Shaping an antibody interface for a PadR regulator

A surface that mixes charged side chains with small nonpolar ones poses a chemical problem: a binder must replace the water around the polar groups while fitting closely against alanine, proline and leucine. Such a surface, formed by helices, strands and a loop, was the site here, on a PadR N-terminal domain-containing transcription regulator from Corynebacterium. The binder was an antibody Fv. All structures and binding outcomes below were computational predictions, and none came from an assay.

Target sequence: MTFPQPWIRAFMPTAVLRCLRDGPAHGYAIAQSLEALGFGRPKGGSLYPVLGKLEDAGFIEASWAPSESGPGRKTYAITTKGEAELADAHAMLDQLRASLLDAPTTRKDTK

Starting antibody: VH: QVQLVQSGAEVKKPGASVKVSCKAFGYTFTRSKIHWVRQAPGQGLEWVGWIATDPVYTNYAQKFQGRVTMTRDTSISTAYMELSRLRSDDTAVYYCARQRRLSGAFLIWGQGTMVTVSS VL: DIQMTQSPSSVSASVGDRVTIACRASESIVYYLNWYQQRPGKAPQLLIYAASKLQSGVPSRFSGSGSGTDFTLTINSLQPEDFATYYCQQDLFSLATFGGGTKLEIK

Backbone model:
């Protein structure tokens, strides 16, 4: 099952941050993990701009992993700022669920 | 079958170092976090740190910063934890544990390695 | 640093009883909370992850609840194999902090 495209687009940054809780990863591995979350396998044209924006915001950082015989791979790791952003996003999603699905409560509600 | 098998018990004198191994069987070793957790006799669980295996990254609990080094050898699917400048209060069972995917929970645990530090 | 406080430190109960164990974080950890069972001489085993999600293979008499700072592990209808020590653990910020443990003993 995959989510609607507007939801995938809106929550891709959050899903990327969650995937990086498994440890640092290059873009190919992130794409595999996103599929496991129900986001489908994103094309490079949709994933790498999201990674760039997360890096610009300081939520992830990139480095080049060394290679014995070829160019290194660009590897992304979640930062402390990114982990705080992810935790905030998860709390806001709980709030969003309550707002959309739960009945509102006021001071005048009595039994 | 997925499992983690640790090296055998060690007896060390204060000031020495110990290196515990943790070999993975039945799953892909790369792209995983291996955690180290210790338990002194009769005490609770204490997190030491983690190593991501490929690419390699480490994160150590502040208490162990400067005394612990975590490494790995991907060719034999083995993680290592080395603790230096041992003290008697480092006496504990040391566990390795694999993190559950998409969660920070510890799903697969090694059998533990007893490290005894005595003069 | 996030501190994890478990209560009680020990509890005596009989087979068939319902037991609750509390875990409190010093600041909000949302739902980044896991529960483990440890039998004497054995490695811990995962029971509950993400505060309330039952790990595959764990009996349904175990349940977890809570979010934010206050969490509860509940064991319904205790079995003889449930007498063990239980730990909570937070996993926020790529860190791990364990509670002090709760020893569950036969009354």
């Amino acid at each position: 099952m995959t989510f609607p495209q507007p939801w995938i687009r809106a929550f891709m940054p959050t899903a990327v941050l969650r995937c990086l809780r498994d440890g640092p990863a290059h873009g190919y591995a992130i794409a595999q993990s996103l599929e496991a979350l129900g986001f489908g396998r994103p094309k490079g044209g949709s994933l790498y701009p999201v990674l760039g924006k997360l890096e610009d915001a300081g939520f992830i950082e990139a480095s080049w992993a060394p290679s014995e015989s070829g160019p290194g791979r660009k590897t992304y790791a979640i930062t402390t700022k990114g982990e705080a952003e992810l935790a905030d996003a998860h709390a806001m999603l709980d709030q969003l669920r309550a707002s959309l699905l739960d009945a509102p409560t006021t001071r005048k509600d009595t039994k | 079958q997925v499992q983690l098998v640790q090296s055998g018990a060690e007896v060390k004198k204060p000031g020495a170092s110990v290196k515990v191994s943790c070999k993975a069987f039945g799953y892909t070793f790369t792209r995983s976090k291996i955690h180290w957790v210790r338990q002194a006799p009769g005490q609770g669980l204490e997190w030491v740190g983690w190593i991501a295996t490929d690419p390699v990254y480490t994160n150590y609990a502040q208490k162990f910063q400067g005394r612990v080094t975590m490494t790995r050898d991907t060719s034999i699917s083995t993680a290592y934890m080395e603790l230096s400048r041992l003290r008697s209060d480092d006496t504990a069972v040391y566990y390795c544990a694999r993190q559950r995917r998409l969660s920070g929970a510890f799903l697969i645990w090694g059998q533990g390695t007893m490290v005894t530090v005595s003069s | 640093d996030i501190q994890m406080t478990q209560s009680p430190s020990s509890v005596s109960a009989s087979v068939g009883d319902r037991v609750t164990i509390a875990c409190r974080a010093s600041e909000s950890i949302v739902y980044y909370l896991n529960w483990y069972q440890q039998r004497p001489g054995k490695a811990p085993q995962l029971l509950i992850y993400a505060a309330s999600k039952l790990q595959s293979g764990v009996p349904s008499r175990f349940s977890g609840s809570g979010s934010g700072t206050d969490f509860t592990l509940t064991i319904n209808s205790l079995q003889p194999e449930d007498f063990a020590t239980y730990y909570c653990q937070q996993d926020l910020f790529s860190l791990a902090t364990f509670g002090g443990g709760t020893k569950l003993e036969i009354k």

The prefixes H: and L: mark the antibody's heavy and light chains, and unprefixed residues belong to the target. Numbering runs sequentially along each chain and follows no antibody convention. At the start, the heavy chain surrounded the stretch from Arg21 to Pro24, while the light chain lay along the helix bearing Glu83, Ala87 and His90. Each mutant was built from, and compared with, the best design so far, called the current lead.

The first mutant carried L:p.Tyr31Phe in CDR-L1, where the tyrosine had rested against His90 and hydrogen-bonded to it. Predicted affinity increased, and this became the current lead. Phenylalanine gave up the hydrogen bond but stayed against His90 and also reached Asp94, suggesting that the ring's fit mattered more than the hydroxyl.

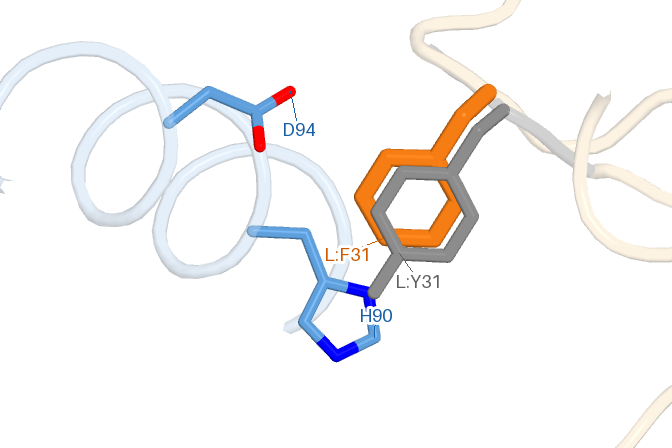
L:p.Tyr31Phe beside His90 and Asp94, with the old side chain gray, the new one orange and target residues blue. Each close-up shows one of several predicted models, with close polar atoms joined by dashes; the text goes by what most predictions agree on, which may be fewer bonds.

In CDR-H2, H:p.Pro55Leu replaced a proline lying against Pro24 and Thr75. The substitution was predicted to be tolerated, with no clear gain, and was not kept. Leucine touched the same residues, so either nonpolar side chain apparently covered this patch adequately.

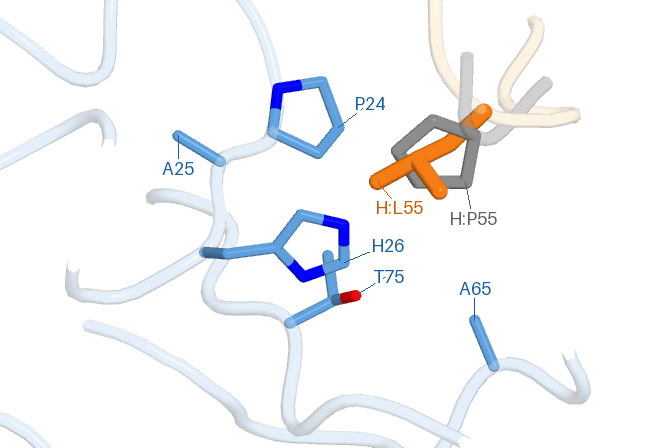
H:p.Pro55Leu with Pro24, Thr75 and neighboring target residues.

The mutant H:p.Ser32Leu + L:p.Ser94Arg changed a CDR-H1 serine that grazed Asp22 and a CDR-L3 serine that hydrogen-bonded to Glu83 through both backbone and side chain. It was predicted to bind worse and was set aside. Leucine settled against Asp22, while arginine bonded to Thr80 and merely leaned on Glu83. Losing the bonds to Glu83 was a plausible cost, although this pair alone could not assign the blame.

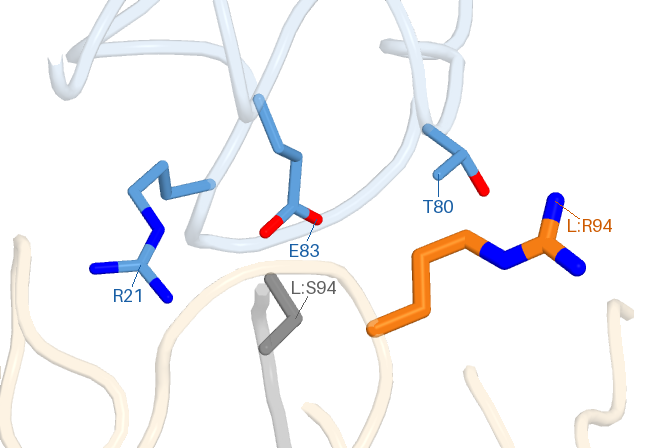
L:p.Ser94Arg with Arg21, Thr80 and Glu83.

Next came H:p.Lys33Tyr + H:p.Ala52Phe. The lysine had bonded to the backbone of Arg21 and lain along Asp22 and Gly23, while the alanine just reached Pro24. Predicted affinity was far lower, and the current lead stood. No reliable bound arrangement emerged, so crowding of the target loop by two aromatic rings remained only a conjecture.

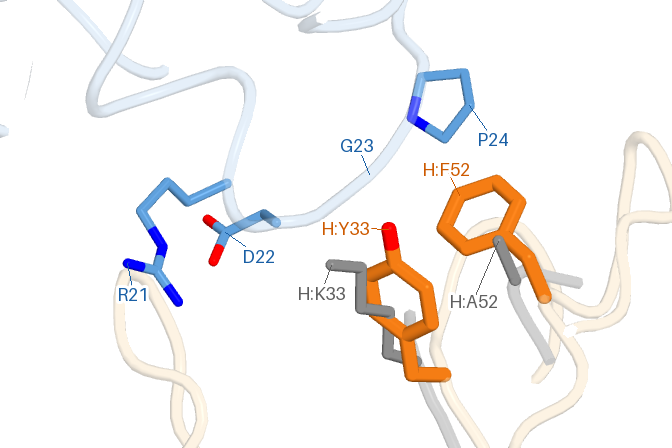
H:p.Lys33Tyr + H:p.Ala52Phe with the target stretch from Arg21 to Pro24.

In CDR-H3, H:p.Leu102Ala shortened a leucine that nestled against Cys19 and Leu37 while its backbone bonded to Arg18 and Asp22. Predicted affinity decreased sharply, and leucine was retained. The mutant could not be placed on the target with confidence. Alanine probably left the nonpolar patch uncovered, which may also have unsettled the backbone bonds.

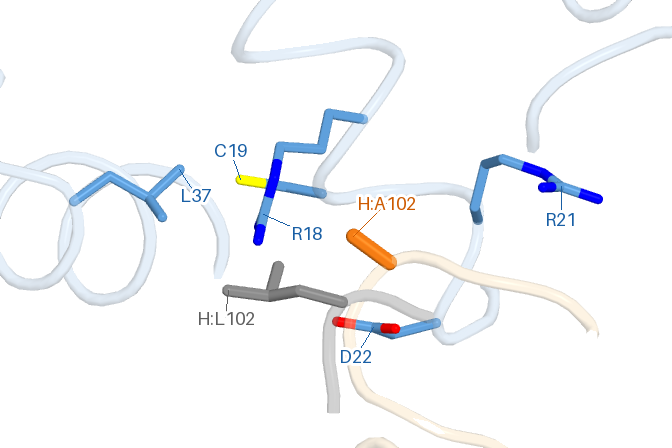
H:p.Leu102Ala with Arg18, Cys19, Arg21, Asp22 and Leu37.

The pair H:p.Arg100Glu + L:p.Ser94Trp reversed a charge at the fringe of Asp22 and put a large ring in place of the serine bonded to Glu83. It was predicted to be severely damaging and was dropped. Without a trustworthy model of the complex, both repulsion from Asp22 and crowding near Glu83 remained possible causes.

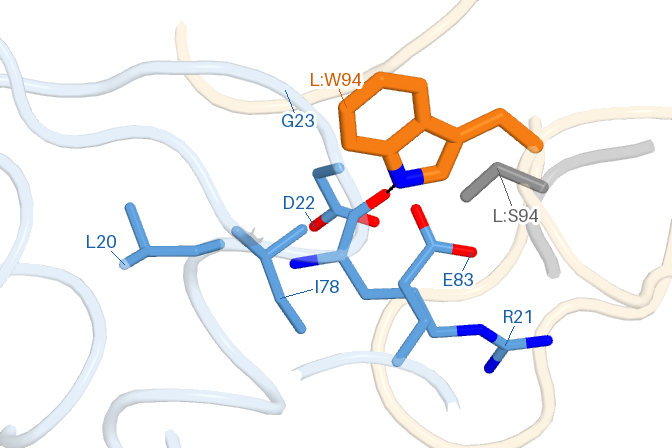
L:p.Ser94Trp with target residues including Arg21, Ile78 and Glu83.

H:p.Ser32Leu was then made alone, again replacing the serine that skimmed Asp22. The modelled interface improved, and the substitution joined the current lead. Leucine made fuller contact with Asp22, probably filling spare room, and L:Phe93 gained contact with Thr80. This result pointed to L:p.Ser94Arg as the harmful part of the earlier pair.

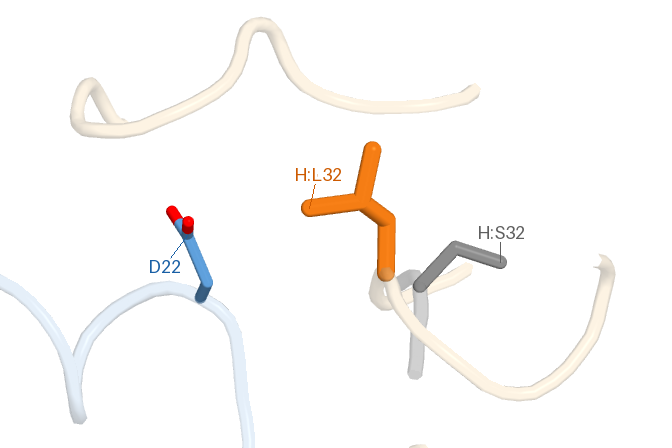
H:p.Ser32Leu beside Asp22.

L:p.Ser94Gly removed the side chain that hydrogen-bonded to Glu83. This mutant was predicted to bind worse, so serine stayed. Glycine only brushed Arg21 and Glu83, and the contacts of L:Val30 with His90 and L:Phe93 with Thr80 disappeared. Taken with the arginine result, this suggested that the position suited a small hydrogen-bond donor facing the carboxylate.

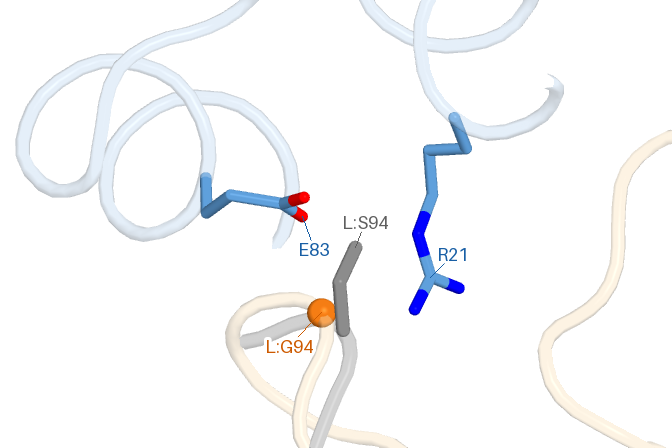
L:p.Ser94Gly with Arg21 and Glu83.

In CDR-H3, H:p.Arg101Tyr + H:p.Ser103His replaced an arginine salt-bridged to Asp22 and a serine at that residue's margin. The modelled interface deteriorated, and neither change was kept. Tyrosine bonded to Ser33, and histidine remained peripheral. H:Arg31 gained contacts, but H:Gln99 lost its bond to the Arg21 backbone, H:Leu102 left Arg18, and L:Phe31 left Asp94. The cost may have come from this wider rearrangement, which could not be traced to either substitution.

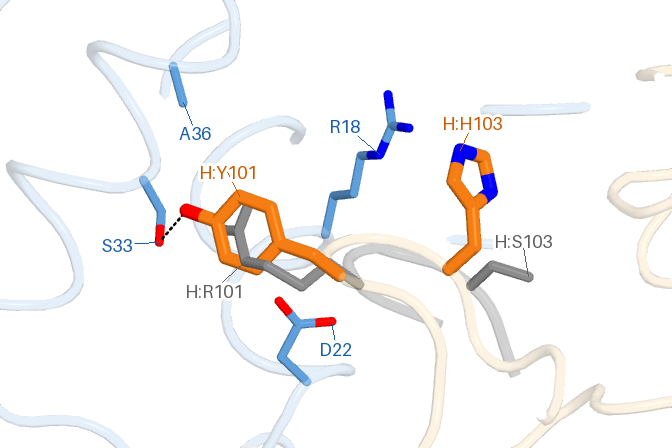
H:p.Arg101Tyr + H:p.Ser103His with Arg18, Asp22, Ser33 and Ala36.

H:p.Arg101Glu put a negative charge in place of that same salt-bridge partner of Asp22. Predicted affinity was essentially unchanged, and the current lead remained. Glutamate hardly engaged Asp22, while H:Arg31 gained bonds to the backbones of Cys19 and Gly23 and contact with Ala25. Either these compensated, or the salt bridge had contributed little, as is common when water competes for the charges.

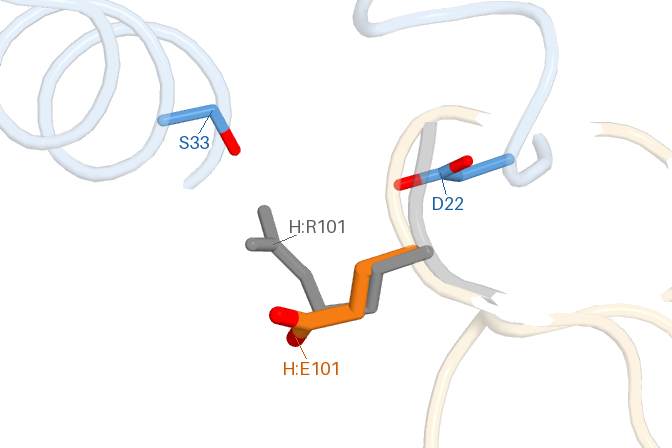
H:p.Arg101Glu with Asp22 and Ser33.

One position earlier, H:p.Arg100Gln neutralized an arginine that had only marginal contact with Asp22. Predicted affinity was lower, and arginine was retained. Glutamine was equally marginal, and H:Arg31 even gained interactions, including a salt bridge to Asp22, so the contacts did not explain the loss. The arginine may have supported the loop's shape or supplied useful charge from a distance.

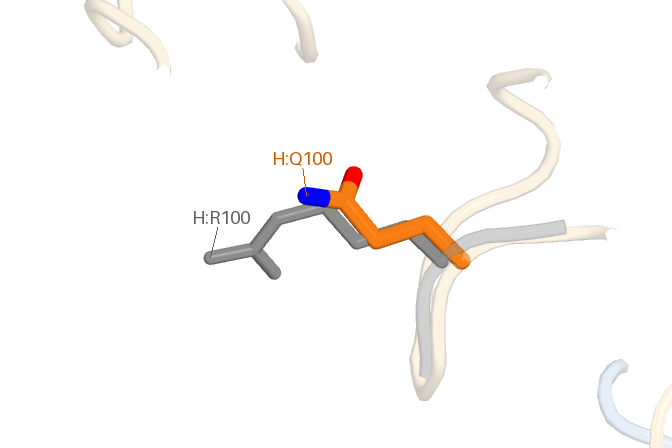
H:p.Arg100Gln, with no target residue near enough to be drawn.

The mutant H:p.Arg101Ser + L:p.Asp91Val altered the arginine paired with Asp22 and a CDR-L3 aspartate whose backbone bonded to Arg21. It was predicted to bind much worse and was discarded. Serine hydrogen-bonded to Asp22 and valine kept the backbone bond, but H:Lys33, H:Gln99 and H:Leu102 lost contacts with Asp22, Arg21 and Cys19, respectively. Since H:Arg101 had proved replaceable by glutamate, suspicion fell on removing the negative charge near Arg21, though that change was never tested alone.

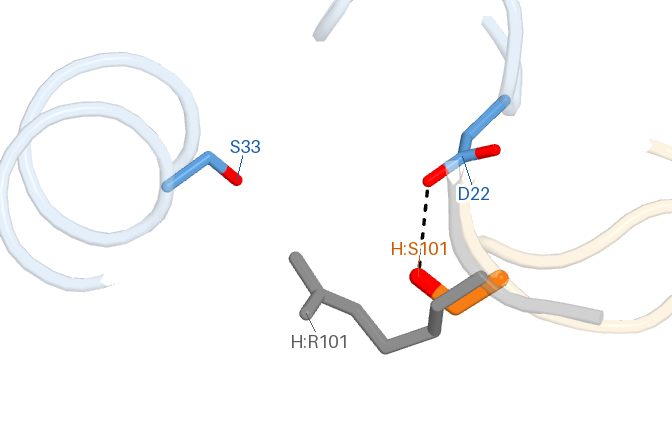
H:p.Arg101Ser with Asp22 and Ser33.

L:p.Phe93Thr exchanged a ring spread across Thr80, Glu83 and Ala84 for a short polar side chain. Predicted affinity decreased steeply, and the substitution was rejected. Threonine scarcely reached Arg21 and Glu83, and although its CDR-L3 neighbors gained contacts, CDR-L1 lost some with His90, Asp94 and Arg21. The ring probably both covered the helix and helped seat the light chain.

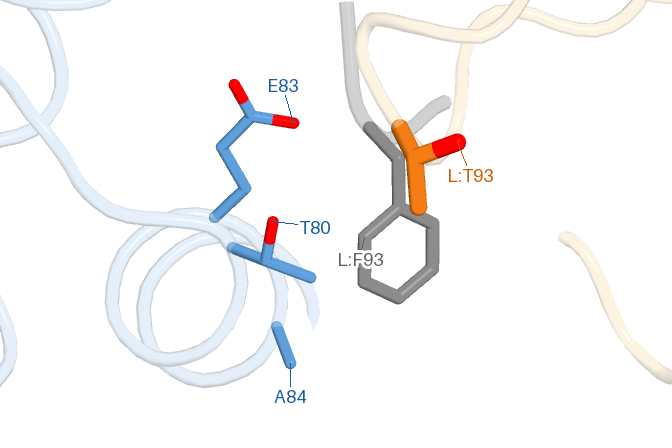
L:p.Phe93Thr with Thr80, Glu83 and Ala84.

H:p.Lys33Pro + H:p.Arg100Asn replaced the lysine that bonded to the Arg21 backbone and lay against Asp22, together with the arginine at the edge of Asp22. The mutant was predicted to bind far worse and was not carried forward. No dependable model of the complex was obtained. Proline may have distorted CDR-H1 as well as removing the lysine's bond, but losing the arginine could also have contributed.

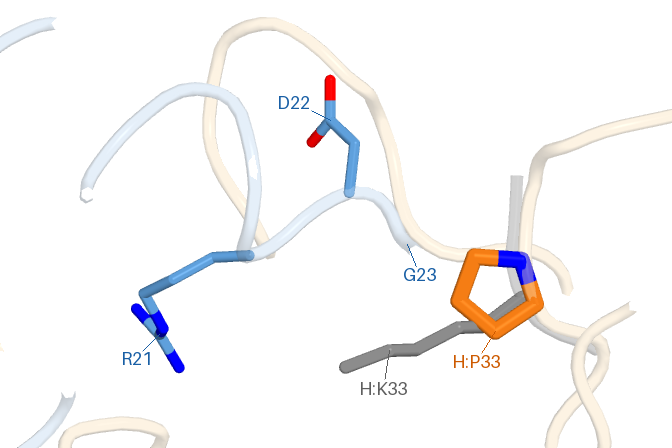
H:p.Lys33Pro, laid onto the earlier design's pose, with Arg21, Asp22 and Gly23.

L:p.Leu92Ile + L:p.Phe93Tyr changed a CDR-L3 leucine in faint contact with Ala87, along with the ring over Thr80, Glu83 and Ala84. The pair was predicted to be advantageous and became the current lead. Isoleucine fitted against Ala87, and tyrosine covered Glu83, Ala84 and Ala87 while leaving Thr80. Closer packing around Ala87 was a likely reason, but neither substitution could be credited separately.

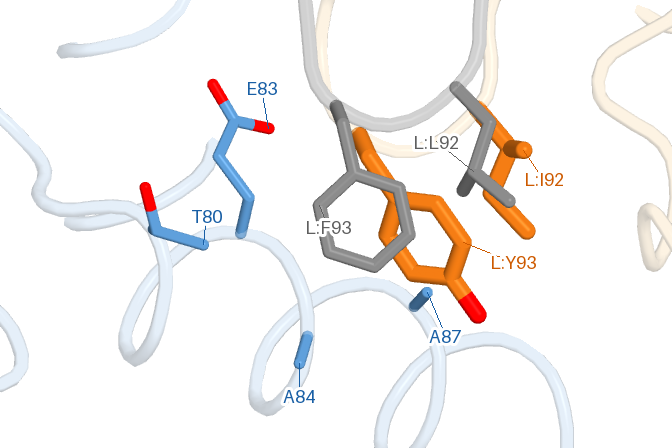
L:p.Leu92Ile + L:p.Phe93Tyr with Thr80, Glu83, Ala84 and Ala87.

The best design overall carried H:p.Ser32Leu + L:p.Tyr31Phe + L:p.Leu92Ile + L:p.Phe93Tyr. It was predicted to bind far better than the starting antibody, with moderate confidence in the modelled interface.

Final antibody: VH: QVQLVQSGAEVKKPGASVKVSCKAFGYTFTRLKIHWVRQAPGQGLEWVGWIATDPVYTNYAQKFQGRVTMTRDTSISTAYMELSRLRSDDTAVYYCARQRRLSGAFLIWGQGTMVTVSS VL: DIQMTQSPSSVSASVGDRVTIACRASESIVFYLNWYQQRPGKAPQLLIYAASKLQSGVPSRFSGSGSGTDFTLTINSLQPEDFATYYCQQDIYSLATFGGGTKLEIK

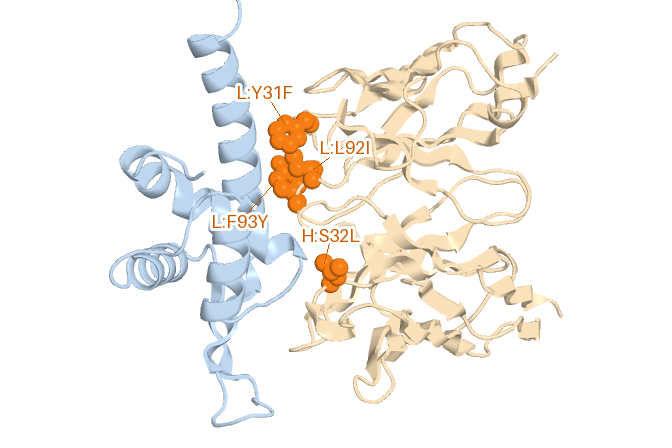
The final complex, with the target pale blue, the antibody pale orange and the side chains that differ from the start as orange spheres.

The predictions favored an interface anchored on both chains, with leucine at position 102 of the heavy chain against Cys19 and Leu37, and an aromatic ring at position 93 of the light chain over Glu83 and Ala84. Shrinking either was very costly. Around these anchors they favored nonpolar packing, from H:Leu32 beside Asp22, L:Phe31 on His90 and Asp94, and possibly L:Ile92 on Ala87. Among the polar residues, they favored the small hydroxyl of L:Ser94 facing Glu83 and, for less clear reasons, H:Arg100. H:Lys33 and L:Asp91 near Arg21 also appeared worth keeping, although that evidence came only from paired substitutions. H:Pro55 tolerated leucine and H:Arg101 tolerated glutamate, so not every contact was essential. The predictions argued against removing or greatly enlarging the side chain of L:Ser94, taking the positive charge from H:Arg100, and placing two bulky rings together against the stretch from Arg21 to Pro24.